# Design review: a minibinder for a Chloroflexota PspA/IM30 family protein

The target is a PspA/IM30 family protein from Chloroflexota, possibly a single domain of it.

Target sequence: MGLMEKLRKGVVEVAEEAEKAARIGRLKTEISGFNEQKARILREIGQRVIAVYAEGGRTDPDFSAEWGQIQQLDAEIAQREAEIEKTKSSV

Starting binder sequence: SESNGSEKEELKELKKIIIRAKKTLLKLIVLLLKKAKKKDDDDDDDEDDEDDDVSEDIEKLMKLMAKLEEFFEMIDELEEEEESSG

Structure prediction before any mutation:
Amino acid sequence: MGLMEKLRKGVVEVAEEAEKAARIGRLKTEISGFNEQKARILREIGQRVIAVYAEGGRTDPDFSAEWGQIQQLDAEIAQREAEIEKTKSSV
Amino acid sequence: SESNGSEKEELKELKKIIIRAKKTLLKLIVLLLKKAKKKDDDDDDDEDDEDDDVSEDIEKLMKLMAKLEEFFEMIDELEEEEESSG
Repeated sequence: MGLMEKLRKGVVEVAEEAEKAARIGRLKTEISGFNEQKARILREIGQRVIAVYAEGGRTDPDFSAEWGQIQQLDAEIAQREAEIEKTKSSV
Repeated sequence: SESNGSEKEELKELKKIIIRAKKTLLKLIVLLLKKAKKKDDDDDDDEDDEDDDVSEDIEKLMKLMAKLEEFFEMIDELEEEEESSG
């Protein structure tokens, strides 16, 4: 196999690999974007349910356990936010 | 002379293939870098190894880019030898 044939084969092979990698990467990026959109929609659904519970309502199906978990996490967040403010006030 | 002309045209063709592939790779690399930066600005405290995955993907693309640059340099050297001989 001559030098020219080796060069052509190597260039074409690497260029084809590059094109495949770029196409796969682009598709993965699109999938990631779709998953982000789904996550936002799921968050919106959850926020509407939480609003019902915050007003003292209930839902069917029942999400009382999940509401309790959210309230506990809110308390943990508030505690850490208070600690952050204390730390900022330190000299 | 006819053979020499054919090799000259093939070298130019290979350079075009390389340039096209490099442009395609560069577009994706830029897109991935922009996405990584945007994610840092977003709020979500997701501790997944997603940043490591993006870095690995960029590294693979950079290796392919480096291979294409090596071929481009080889073609440049072959063209310079032909010009010096001619």

All structures and binding outcomes here are computed predictions, not laboratory measurements.

## The middle of the interface

The Leu61Phe/Leu64Ile/Phe71Tyr design is built from the starting binder, the first incumbent, and is predicted to bind more strongly. All three edits lie in the binder's helix 3. Phe61 rests against the target's Ala21, which leucine only grazed, and Ile64 keeps the contact with the target's Glu17 while adding Ala18. Tyr71 covers the target's Leu7, Gly10, Val11 and Val14 just as phenylalanine did, and the binder's Lys67 gains a salt bridge to Glu17. Fuller coverage of the small alanines is a plausible explanation, though no edit can be credited alone. This design becomes the incumbent.

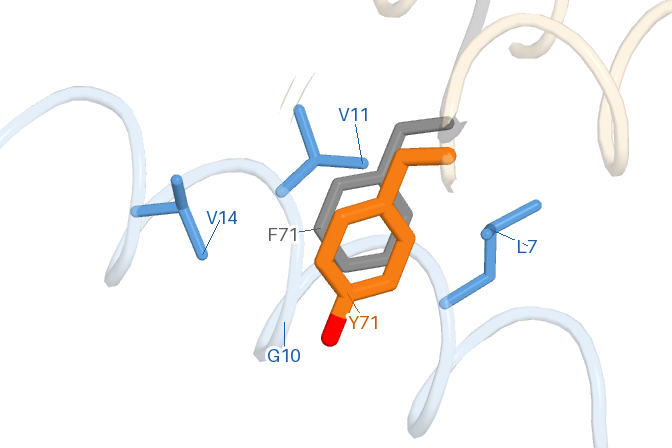
Phe71Tyr beside the target's Leu7, Gly10, Val11 and Val14, with the old side chain in gray, the new one in orange and target residues in blue. In every panel, a dashed line is a polar contact in that particular model; only those that persist from model to model count as bonds in the text.

Leu25Ala/Ile29Val vs. the incumbent: weaker in the prediction. Both edits shorten side chains in helix 1. Leu25 lies against the target's Ala18, which alanine no longer reaches, while position 29 makes no lasting contact either way. The binder's Leu28 and Ile75 also lose touch with the target's Arg26 and Leu7, respectively. A gap over Ala18 is the likelier cause, although Val29 could act indirectly.

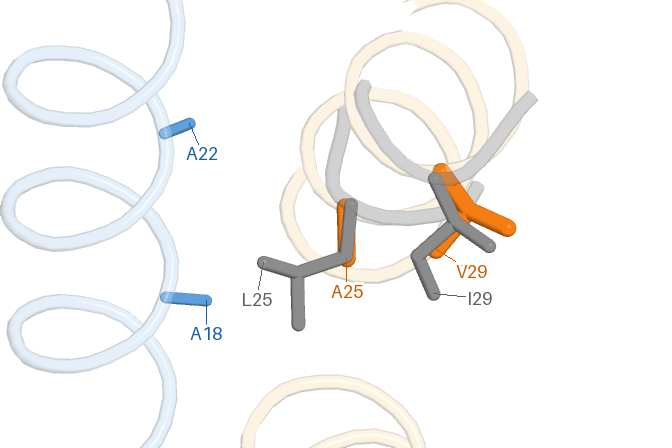
Leu25Ala and Ile29Val with the target's Ala18 and Ala22.

## Around the target's Leu7, Val11 and Val14

For the binder carrying Leu11Ala/Ile17Pro, predicted association is strongly disfavored relative to the incumbent. Ala11 gives up leucine's contact with the target's Met4, and Pro17 only brushes the target's Val11, where isoleucine sat snugly. The binder's Glu7 and Ala21 also come away from the target's Met4 and Ala15, although its Met74 picks up Leu7. Proline cannot donate a backbone hydrogen bond, so distortion of helix 1 may compound the loss of nonpolar contact.

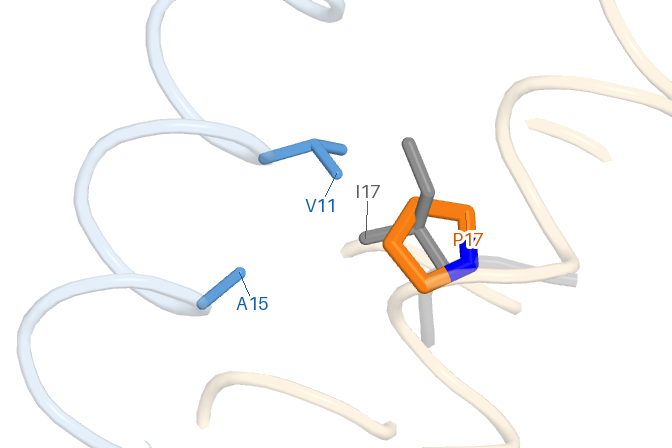
Ile17Pro with the target's Val11 and Ala15.

The Ile18Trp/Tyr71Trp design, made from the incumbent, is predicted to be much the weaker binder. In the incumbent, Ile18 on helix 1 and Tyr71 on helix 3 both meet the target's Val11. Two bulky indole rings converging there could crowd the interface, but the model finds no reliable placement for this binder, so the new contacts are unknown.

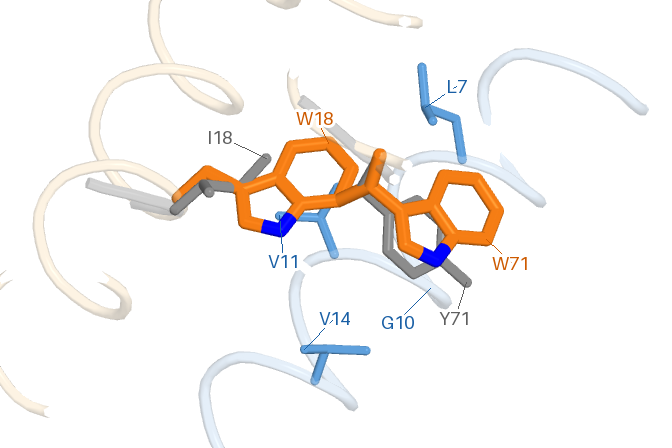
Ile18Trp and Tyr71Trp with the target's Leu7, Gly10, Val11 and Val14.

Leu14Val/Ile17Trp vs. the incumbent: far weaker, as computed. The binder's Leu14 spans the target's Leu7, Arg8 and Val11, with Ile17 also against Val11. Valine is shorter than leucine and less suited to a helix, while tryptophan needs much more room than isoleucine. Either could spoil the fit, but the modelled complex is too uncertain to show how.

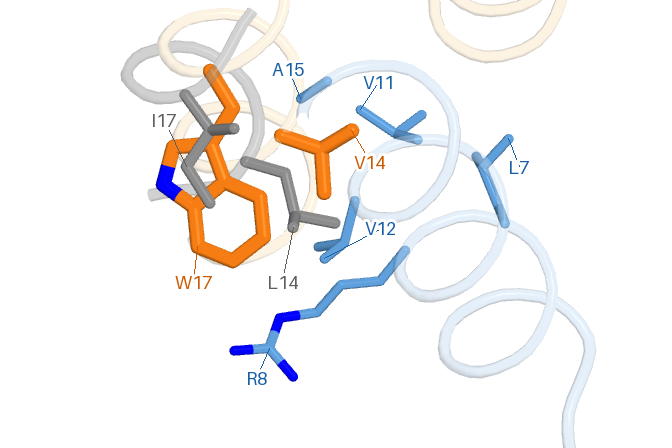
Leu14Val and Ile17Trp with the target's Leu7, Arg8, Val11, Val12 and Ala15.

With Glu10Asp/Lys67Tyr/Ile75Ser, modelled association is heavily disfavored against the incumbent. The binder's Glu10 touches the target's Met4 and pairs with Arg8, its Lys67 lies across Val14 and pairs with Glu17, and its Ile75 meets Leu7. The edits shorten the acid, remove the positive charge and make a nonpolar contact residue small and polar. No dependable bound arrangement emerges, so their separate costs are unknown.

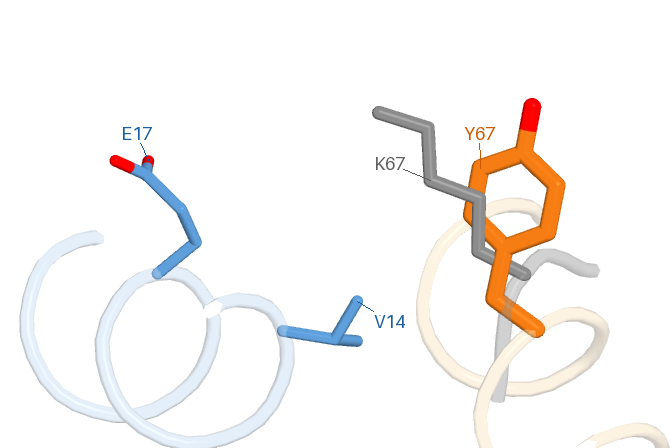
Lys67Tyr with the target's Val14 and Glu17.

The Phe61Met/Tyr71Trp design is derived from the incumbent and is expected to bind about equally well. Met61 preserves the contact with the target's Ala21. Trp71 holds the target's Leu7, Gly10 and Val11 but releases Val14, while the binder's Leu78 gains Leu7. Position 71 can apparently accommodate a larger ring, perhaps because glycine leaves space opposite it. This points to Ile18Trp, alone or crowded by Trp71, as the problem in the earlier double-tryptophan design. The incumbent stays.

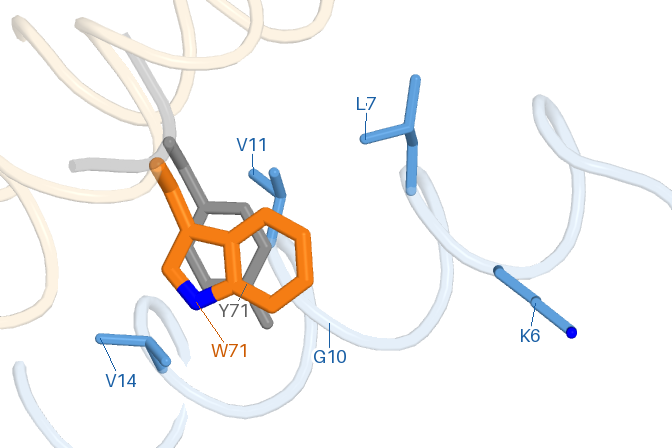
Tyr71Trp with the target's Lys6, Leu7, Gly10, Val11 and Val14.

Leu14Trp/Ile64Lys vs. the incumbent: much weaker by prediction. Tryptophan replaces the leucine fitted among the target's Leu7, Arg8 and Val11, and lysine replaces the isoleucine over its Glu17 and Ala18. Although lysine could in principle pair with Glu17, it also brings a charge to the nonpolar Ala18. Crowding and charge burial are only possible explanations, since the binder cannot be placed with confidence.

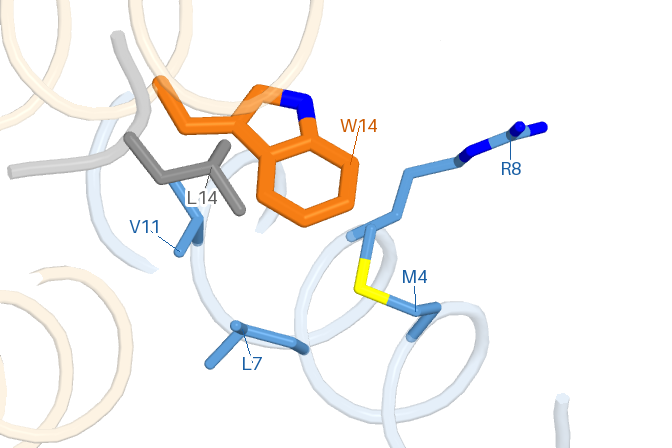
Leu14Trp with the target's Met4, Leu7, Arg8 and Val11.

## The edges of the interface

For the binder carrying Lys8Met/Glu83Ala, computed association is on par with the incumbent. Position 8 in helix 1 and position 83 in helix 3 have no persistent target contact before or after, which probably explains why removing their charges matters little. Neither edit is kept.

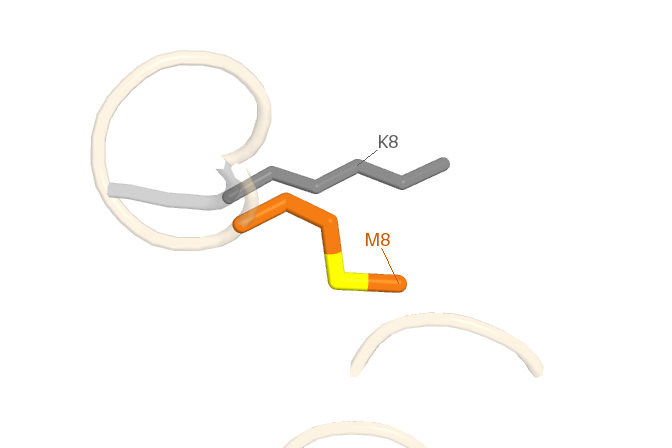
Lys8Met, with no target residue close enough to be drawn.

The Glu10Val/Tyr71Leu/Ile75Tyr design starts from the incumbent and is predicted to be neither stronger nor weaker. Val10 still touches the target's Arg8 but loses the salt bridge and the Met4 contact. Leu71 covers the same patch as tyrosine, while Tyr75 only skims the target's Leu7. The binder's Met74 gains the target's Leu3 and Leu7, and its Leu78 gains Leu3, whereas its Ala21 and Leu28 lose Ala15 and Gly25, respectively. These shifts may cancel, and they suggest that neither the Arg8 salt bridge nor a ring at 71 is indispensable. The incumbent is retained.

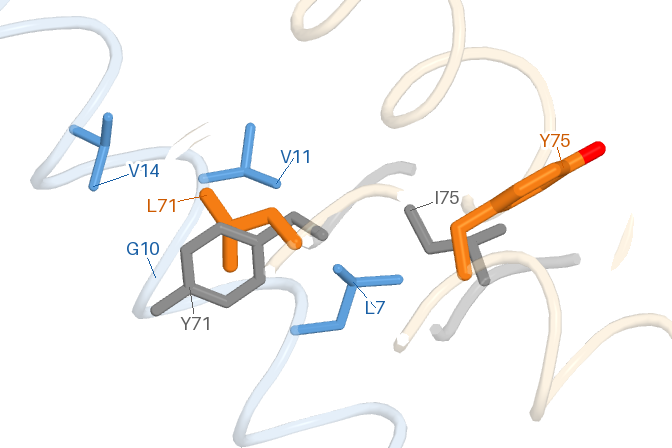
Tyr71Leu and Ile75Tyr with the target's Leu7, Gly10, Val11 and Val14.

Lys35Arg/Val54Phe vs. the incumbent: stronger in the model. Arg35, on helix 1, keeps lysine's contact with the target's Thr29 and its hydrogen bond to Ser32, and adds a salt bridge to Glu36. In the binder's loop, Phe54 reaches the target's Lys28, which valine did not, and the binder's Asp57 settles against that lysine too. Arginine's broad charged group can serve several partners, and an aromatic ring suits lysine's hydrocarbon stem, so either edit may contribute. Both carry forward in the new incumbent.

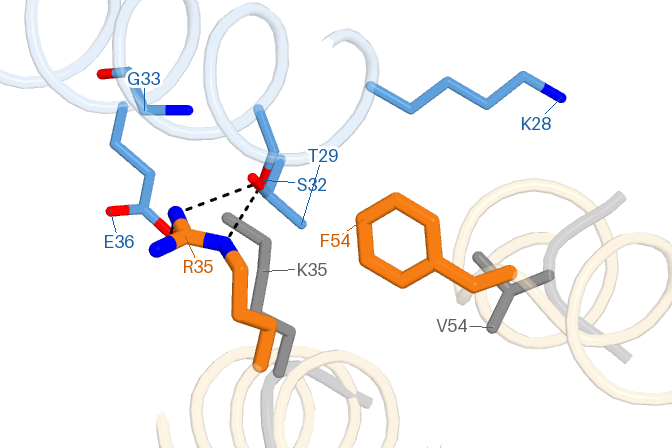
Lys35Arg and Val54Phe with the target's Lys28, Thr29, Ser32, Gly33 and Glu36.

With Lys60His/Glu80Ala, predicted association is level with the incumbent. His60 in helix 3 comes just within reach of the target's Glu17 and Ala21, where lysine had no stable contact, and position 80 stays out of the interface. A salt bridge appears between the binder's Asp51 and the target's Lys28, but these peripheral additions bring no evident benefit, and the edits are dropped.

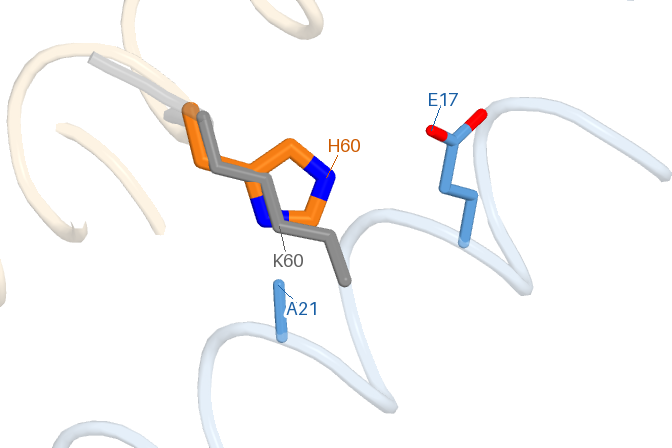
Lys60His with the target's Glu17 and Ala21.

## The target's helical face from Met4 to Glu36

The Arg35Asn/Phe61Gln design is built on the incumbent and is the weaker binder in the prediction. Short, neutral Asn35 keeps the target's Thr29 but loses both the Ser32 hydrogen bond and the Glu36 salt bridge. Polar Gln61 hardly meets the target's Ala21, whereas Phe61 now covers both Ala21 and Ala22. Either loss could account for the decline, which a new contact between the binder's Leu78 and the target's Leu3 does not offset.

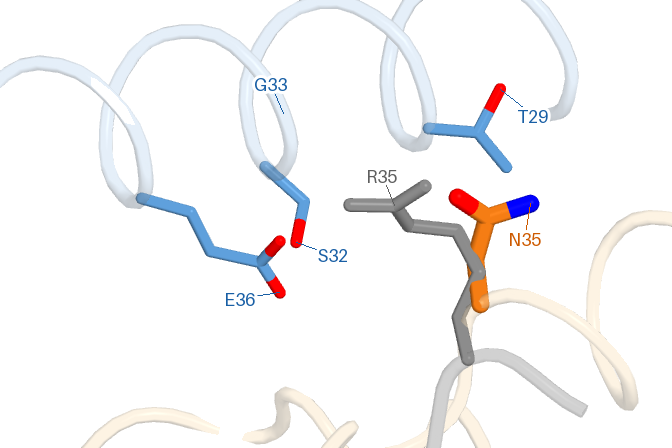
Arg35Asn with the target's Thr29, Ser32, Gly33 and Glu36.

Ile17Arg/Leu25Phe/Ile64Thr vs. the incumbent: predicted to be far weaker. Arg17 leaves the target's Val11 for Ala15 and a salt bridge with Glu19. Phe25 keeps the target's Ala18, as does Thr64, which loses Glu17. The binder's Leu28, Arg35 and Asp57 also lose their packing against the target's Arg26, Thr29 and Lys28, respectively. The new charge pair seems a poor trade for nonpolar cover on Val11, though the other edits may share the cost.

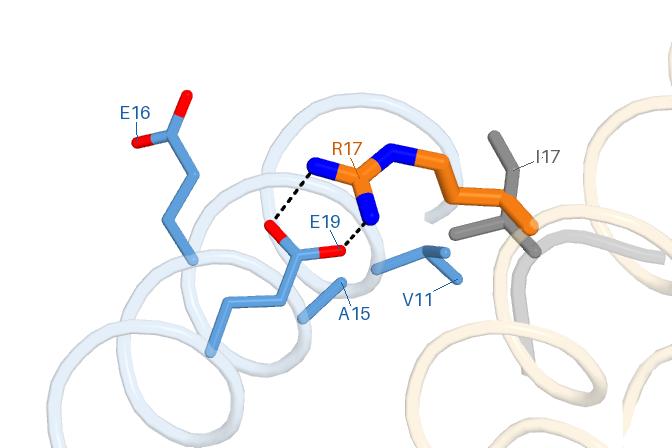
Ile17Arg with the target's Val11, Ala15, Glu16 and Glu19.

For the binder carrying Leu11Tyr/Leu25Phe/Tyr71Asn, computed association falls far below the incumbent's. Tyr11 retains the target's Met4, and Phe25 extends from Ala18 to Ala21 and Ala22. Asn71, however, keeps only Val11, abandoning Leu7, Gly10 and Val14. Since phenylalanine, tyrosine, tryptophan and leucine all appear workable at 71, the small polar side chain is the leading suspect. Phe25 is not cleared, as both designs containing it fare badly.

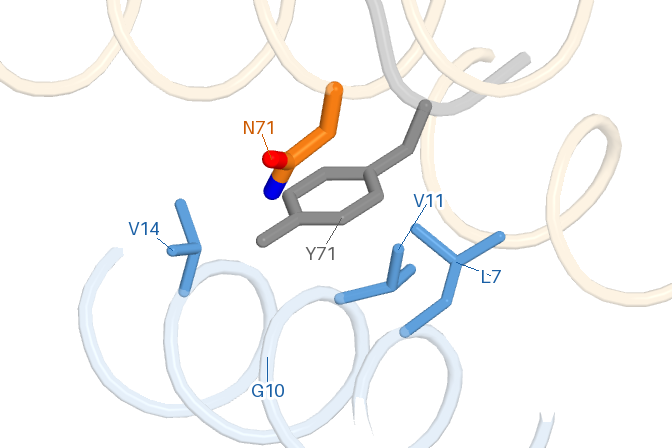
Tyr71Asn with the target's Leu7, Gly10, Val11 and Val14.

The Lys39Leu/Lys60His design, made from the incumbent, is predicted to bind about as strongly. Leu39 on helix 1 reaches the target's Glu36, which lysine did not, while the binder's Arg35 slips off the target's Thr29. His60 again makes only glancing contact with the target's Glu17 and Ala21. A leucine probably gains little beside a charged residue at the rim, and the incumbent stands.

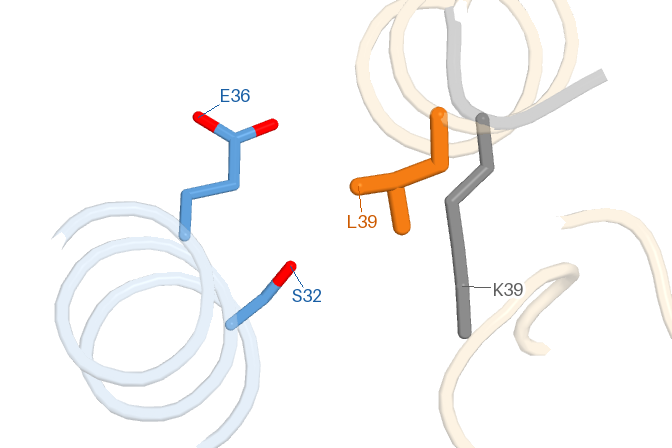
Lys39Leu with the target's Ser32 and Glu36.

## What the target wants from a binder

The best design overall carries Lys35Arg/Val54Phe/Leu61Phe/Leu64Ile/Phe71Tyr. It is predicted to bind far more strongly than the starting binder, with a confidently modelled interface.

Final binder sequence: SESNGSEKEELKELKKIIIRAKKTLLKLIVLLLKRAKKKDDDDDDDEDDEDDDFSEDIEKFMKIMAKLEEYFEMIDELEEEEESSG

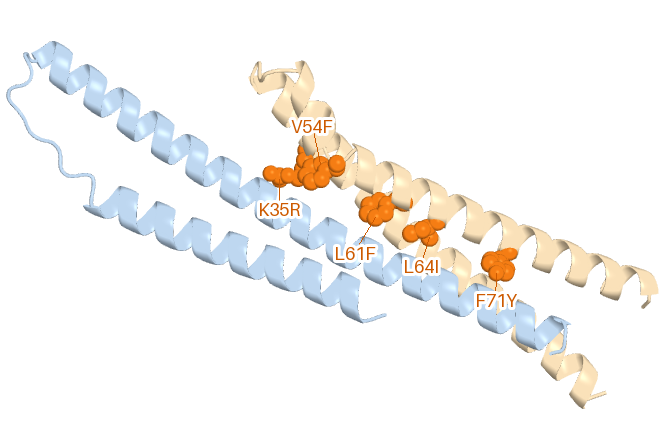
The whole final complex, with the target in pale blue, the binder in pale orange and side chains that differ from the start as orange spheres.

The predictions favor continuous nonpolar cover along the target's helical face from Met4 to Ala22, supplied by the binder's helices 1 and 3. On helix 1, that means medium aliphatic side chains: leucine at 11, 14 and 25, and isoleucine at 17 and 18. On helix 3, position 71 suits a sizeable hydrophobic residue over the target's Leu7, Gly10, Val11 and Val14. Phenylalanine or methionine at 61 and isoleucine at 64 cover the target's Ala21 and Ala18.

At the margins, the favored design uses long charged side chains, with the binder's Arg35 reaching the target's Ser32 and Glu36, and its Lys67 reaching Glu17. The binder's Phe54 and Asp57 engage the target's Lys28. Its Glu10 appears replaceable, and the edits tried at 8, 39, 60, 80 and 83 offer no predicted gain.

The predictions argue against proline or arginine at binder position 17, tryptophan at 14, 17 or 18, alanine at 11 or 25, and polar substitutes at 35 that are short or at 61, 64 or 71 that weaken the nonpolar cover. Because every design combines edits, each preference for a single position remains an inference.